# Designing an antibody Fv against a hemerythrin domain-containing protein

Target, from a Fulvivirga species (residues unprefixed): MRRHPSLIPLSRFHRSILFVALMVKKNAPAIQGYPTLLEDKTAYAFDFYNEKLKKHFEVEQQILFPQIAGKDQALDELIREMVQERVHLDNLFMKLQSRNVSEKQLNHLGNTLEKHIRKEERIFFQKIQQVFTSEELDQLKL

Starting Fv (heavy chain H:, light chain L:, each numbered sequentially): VH: QVQLQESGAEVMKPGASVKISCKATGYPFRTFDLEWMKQRPGGGLEYIGEIAFLLDEIYYNEKFKGKATFTADTSSNTAYMQLSSLTSEDSAVYYCARDLMRDSYWGQGTTLTVSS VL: DIELTQSPATLSVTPGDSVSLSCRASQSVSNQLHWYQQKSHEPPRLLIKYASTLQSGIPSRFSGSGSGTDFTLSINSVETEDFGMYFCGQSSSAPYTFGGGTKLEIK

All structures and binding effects here are computed predictions, not measurements.

## H:leucine 55 to isoleucine

Problem: H:Leu55 in CDR-H2 packs against the target's Ser11, Arg15, Leu18 and Glu121. How does its isomer isoleucine fare?

Solution: The mutation is predicted to impair binding severely, leaving no reliable pose. Branching nearer the backbone may fit this site poorly.

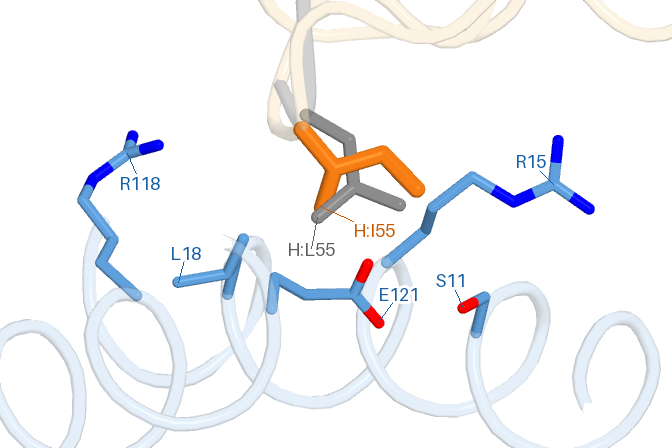
H:Leu55 to isoleucine near Ser11, Arg15, Leu18 and Glu121, with the old side chain gray, the new orange and the target blue. In every panel, a dashed line is a polar contact in that particular model; the discussion ignores those that don't recur across predictions.

## H:proline 28 to valine

Problem: H:Pro28 in CDR-H1 rests on Pro29 and Ile31 in a target loop. What does valine do here?

Solution: It is expected to hurt greatly, and the complex becomes uncertain. Valine is also nonpolar, so proline's backbone constraint may be what matters.

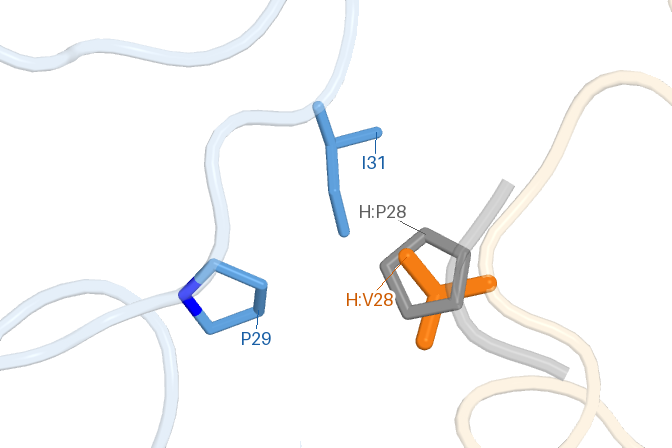
H:Pro28 to valine beside Pro29 and Ile31.

## L:tyrosine 96 to proline

Problem: L:Tyr96 in CDR-L3 packs against Arg12 and hydrogen-bonds to it. What follows with proline?

Solution: The variant underperforms in silico. Proline only grazes Arg12, and the framework's H:Tyr47 also loses its hydrogen bond there, probably leaving the arginine poorly held.

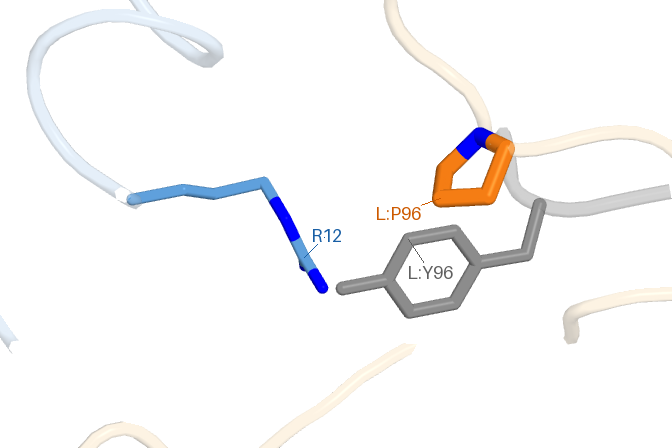
L:Tyr96 to proline beside Arg12.

## H:proline 28 to tyrosine

Problem: How does aromatic tyrosine compare with H:Pro28 against Pro29 and Ile31?

Solution: A much weaker binder is expected, with no dependable placement. As with valine, losing proline's rigidity may be responsible.

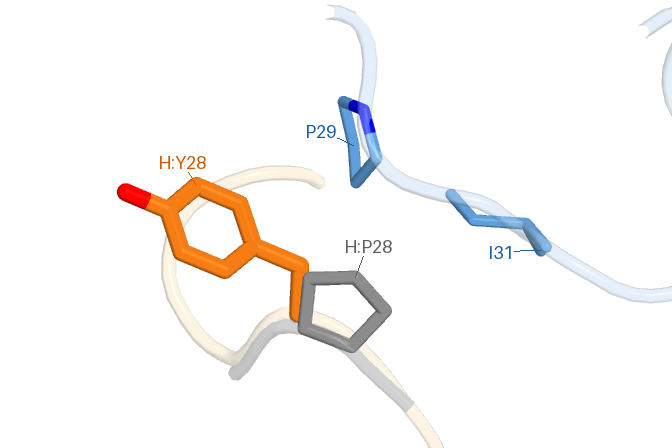
H:Pro28 to tyrosine near Pro29 and Ile31, overlaid on the parent's pose.

## H:phenylalanine 32 to tyrosine

Problem: H:Phe32 in CDR-H1 contacts Phe19 and Ile31. What does adding a hydroxyl do?

Solution: The variant is far inferior by the score and cannot be placed confidently. These nonpolar neighbors may leave the hydroxyl without a partner.

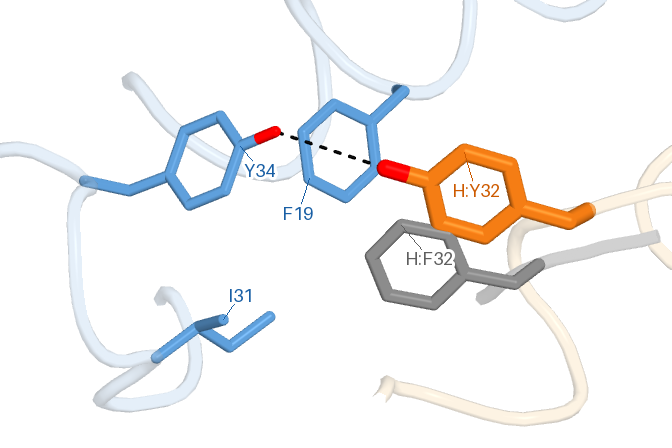
H:Phe32 to tyrosine near Phe19, Ile31 and Tyr34.

## H:proline 28 to aspartate

Problem: What happens when charged aspartate replaces H:Pro28 beside Pro29 and Ile31?

Solution: Predicted binding is badly impaired, and no convincing pose emerges. Aspartate likely loosens the loop while facing residues that cannot balance its charge.

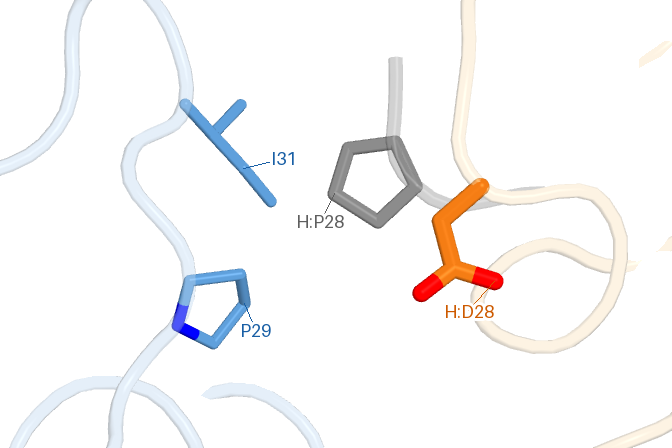
H:Pro28 to aspartate beside Pro29 and Ile31.

## H:proline 28 to threonine

Problem: Threonine is small and uncharged. How does it serve where H:Pro28 meets Pro29 and Ile31?

Solution: It underperforms greatly in silico, with an uncertain pose. The shared result across different chemistries suggests a need for proline's ring.

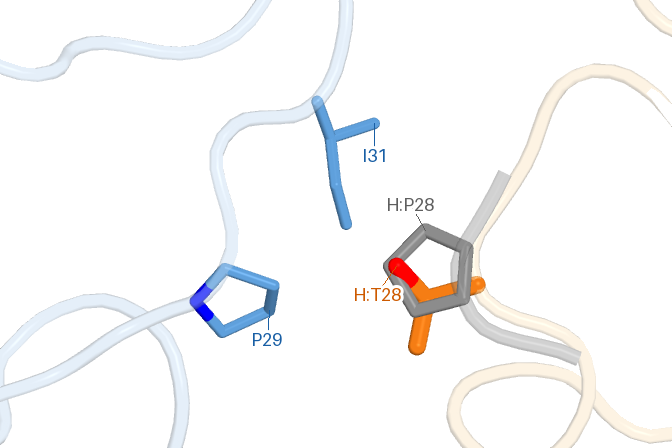
H:Pro28 to threonine beside Pro29 and Ile31.

## H:alanine 52 to glutamine

Problem: H:Ala52 in CDR-H2 packs against Arg15. What comes of the longer, polar glutamine?

Solution: This is expected to hurt considerably, and the binding mode is unresolved. An amide may be costly to bury here.

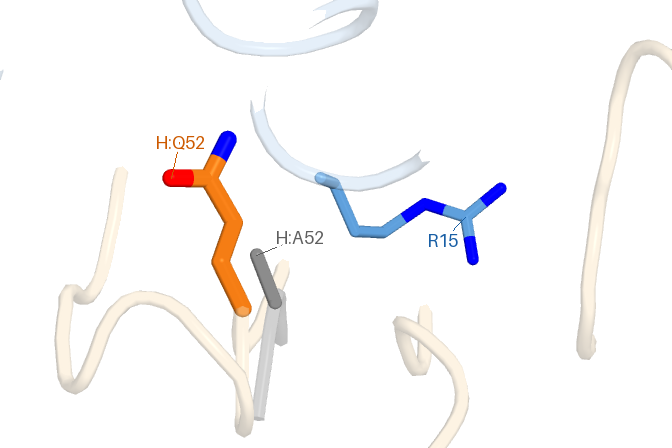
H:Ala52 to glutamine beside Arg15.

## H:threonine 31 to phenylalanine

Problem: H:Thr31 in CDR-H1 touches Phe19 and Leu22 on a target helix. How does phenylalanine compare?

Solution: A much stronger binder is expected, and this variant becomes the parent. The ring keeps those contacts and reaches Met23 and Pro29, probably burying more of this hydrophobic patch.

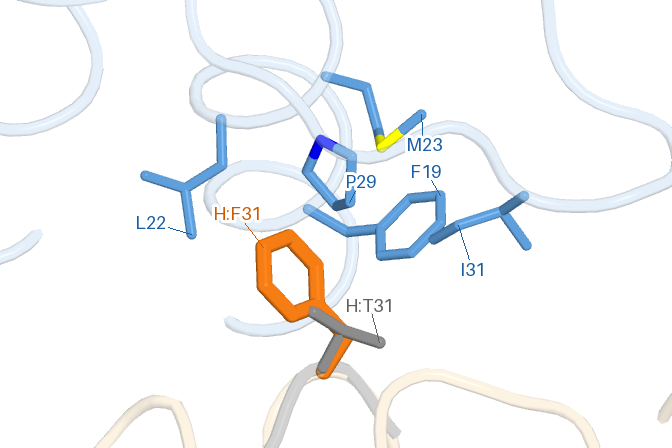
H:Thr31 to phenylalanine among Phe19, Leu22, Met23, Pro29 and Ile31.

## H:tyrosine 59 to lysine

Problem: H:Tyr59 in CDR-H2 leans on Ile8. What does lysine change?

Solution: The variant falls far below the parent in silico and lacks a trustworthy pose. Losing the ring probably costs packing, and nearby target arginines may repel lysine.

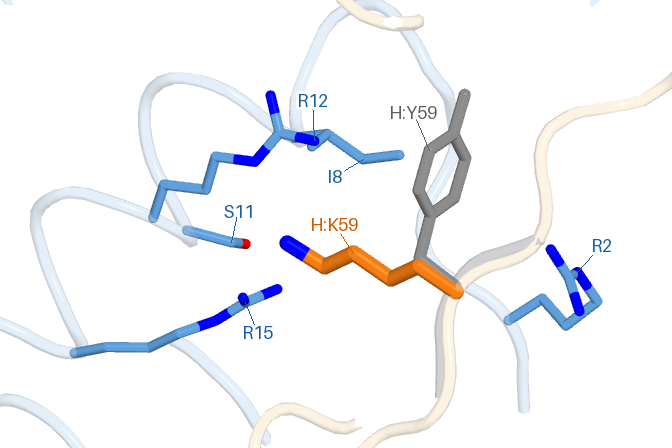
H:Tyr59 to lysine near Arg2, Ile8, Arg12 and Arg15, overlaid on the parent's pose.

## H:alanine 52 to leucine

Problem: What happens if H:Ala52, against Arg15, grows into nonpolar leucine?

Solution: The mutation is predicted to improve binding and joins H:Phe31 in the new parent. Leucine packs against both Arg12 and Arg15, plausibly along their hydrocarbon stems, which may suit it better than glutamine. H:Leu54 gains contact with Arg15, and H:Tyr59 with Arg3. The benefit comes even though H:Glu50 loses its salt bridge to Arg15 and positive H:Arg102 now lies near that residue.

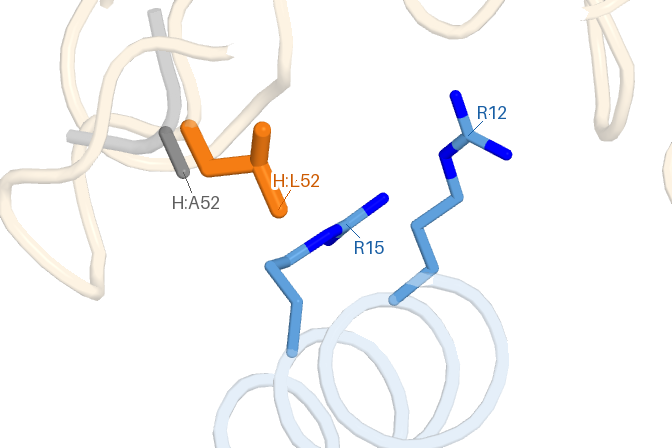
H:Ala52 to leucine beside Arg12 and Arg15.

## H:proline 28 to methionine

Problem: In this parent, H:Pro28 touches only Ile31. How does flexible methionine fare?

Solution: It is inferior by the score, although it reaches both Pro29 and Ile31. The contacts do not explain this; loop shape may again matter more.

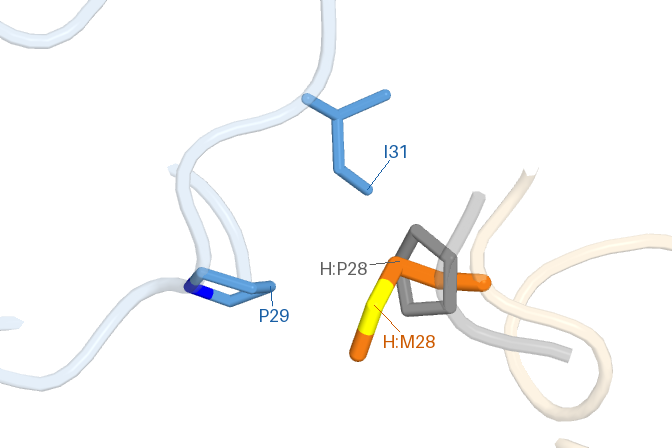
H:Pro28 to methionine beside Pro29 and Ile31.

## H:tyrosine 59 to aspartate

Problem: H:Tyr59 now packs against Arg3 and Ile8. What does aspartate's negative charge do?

Solution: The mutation is expected to hurt. Aspartate forms a salt bridge with Arg12 but gives up tyrosine's packing. H:Tyr47 loses its hydrogen bond to Arg12, H:Leu52 its contact with Arg15, and L:Ala94 its contact with Ile8. The ring appears more useful than either charge.

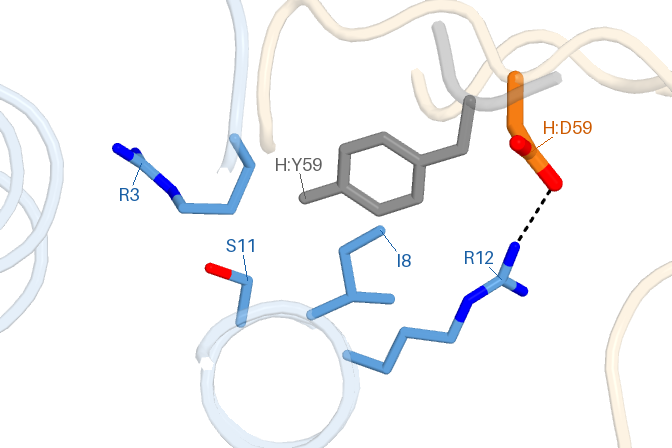
H:Tyr59 to aspartate near Arg3, Ile8, Ser11 and Arg12.

## H:leucine 52 to asparagine

Problem: H:Leu52 lies against Arg12 and Arg15. How does similarly sized asparagine compare?

Solution: It underperforms sharply in silico, without a credible pose. Together with glutamine, this suggests that the position favors nonpolar bulk.

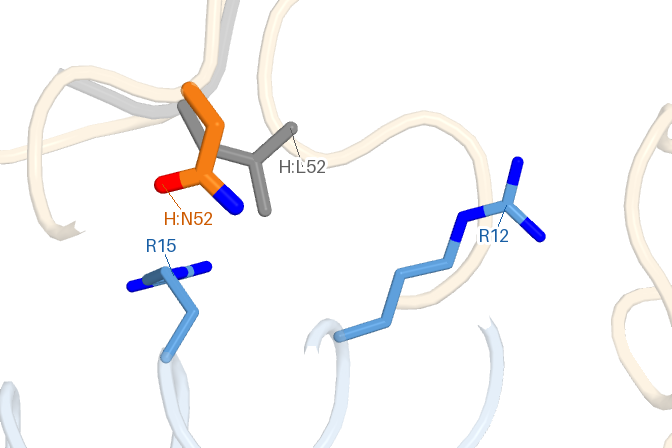
H:Leu52 to asparagine near Arg12 and Arg15, overlaid on the parent's pose.

## H:phenylalanine 31 to glutamate

Problem: H:Phe31 now covers Phe19, Leu22, Met23, Pro29 and Ile31. What follows with glutamate?

Solution: Binding is predicted to be greatly impaired, and the placement is unreliable. A carboxylate would probably shed water here without finding a partner.

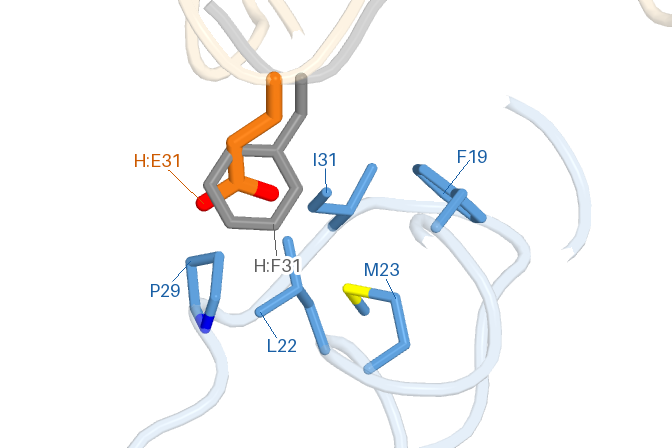
H:Phe31 to glutamate near Phe19, Leu22 and Met23, overlaid on the parent's pose.

## H:leucine 54 to aspartate

Problem: H:Leu54 in CDR-H2 contacts Arg15, Leu18, Phe19 and Leu22, with a backbone hydrogen bond to Arg118. What does aspartate do?

Solution: A far weaker binder is expected. The Fv adopts a different pose, with H:Asp54 against His108, suggesting that the original, largely hydrophobic site disfavors the charge.

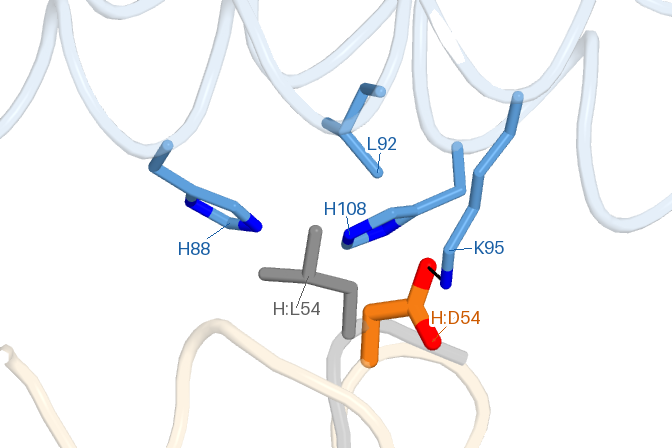
H:Leu54 to aspartate near His88, Leu92, Lys95 and His108, with the parent overlaid on the new pose.

## H:arginine 102 to glutamate

Problem: H:Arg102 in CDR-H3 hydrogen-bonds to Ser16 and the backbone of Arg12, and sits near the like-charged Arg15. What does reversing its charge do?

Solution: The variant is far inferior by the score, with no well-defined pose. Glutamate cannot donate hydrogen bonds as arginine does, which may outweigh any relief from repulsion.

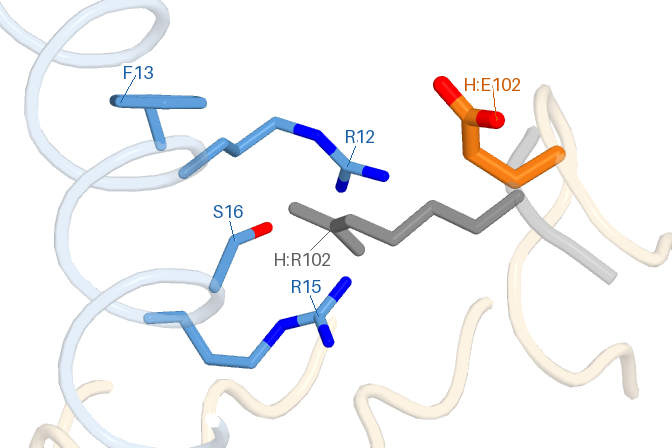
H:Arg102 to glutamate near Arg12, Phe13, Arg15 and Ser16.

## The resulting design

The best design carries H:threonine 31 to phenylalanine and H:alanine 52 to leucine. Its modelled interface is confident, and it is expected to be a much stronger binder than the starting Fv.

Final sequence: VH: QVQLQESGAEVMKPGASVKISCKATGYPFRFFDLEWMKQRPGGGLEYIGEILFLLDEIYYNEKFKGKATFTADTSSNTAYMQLSSLTSEDSAVYYCARDLMRDSYWGQGTTLTVSS VL: DIELTQSPATLSVTPGDSVSLSCRASQSVSNQLHWYQQKSHEPPRLLIKYASTLQSGIPSRFSGSGSGTDFTLSINSVETEDFGMYFCGQSSSAPYTFGGGTKLEIK

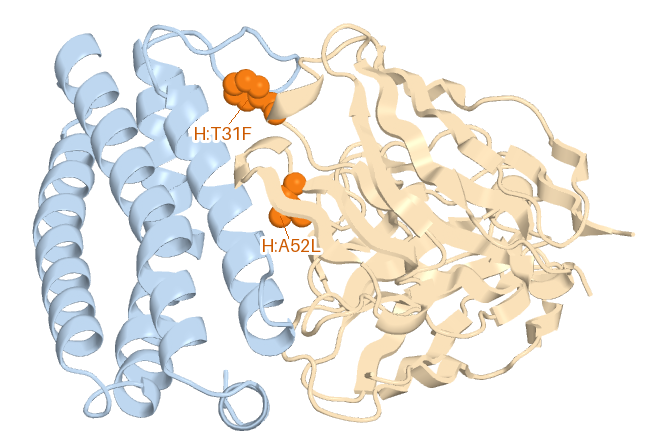
The final complex, with the target pale blue, the binder pale orange and the mutated side chains as orange spheres.

## What this target wants

The predictions favor hydrophobic coverage of the target's Leu18, Phe19, Leu22, Met23, Pro29 and Ile31. Phenylalanine suits H:31 and H:32, leucine suits H:54 and H:55, and proline leads every alternative tried at H:28.

Around Arg12 and Arg15, they favor nonpolar H:Leu52 alongside hydrogen bonds from L:Tyr96 and H:Arg102, with H:Tyr59 packing on nearby Arg3 and Ile8. H:Asp33, H:Tyr47, H:Glu50 and H:Asp99 also engage Arg12 or Arg15 in the model, though none was mutated.

They disfavor charges on the hydrophobic patch, amides at H:52, and trading existing packing or hydrogen bonds for an acidic group near the arginines. Even conservative swaps at H:32 and H:55 carry large predicted costs.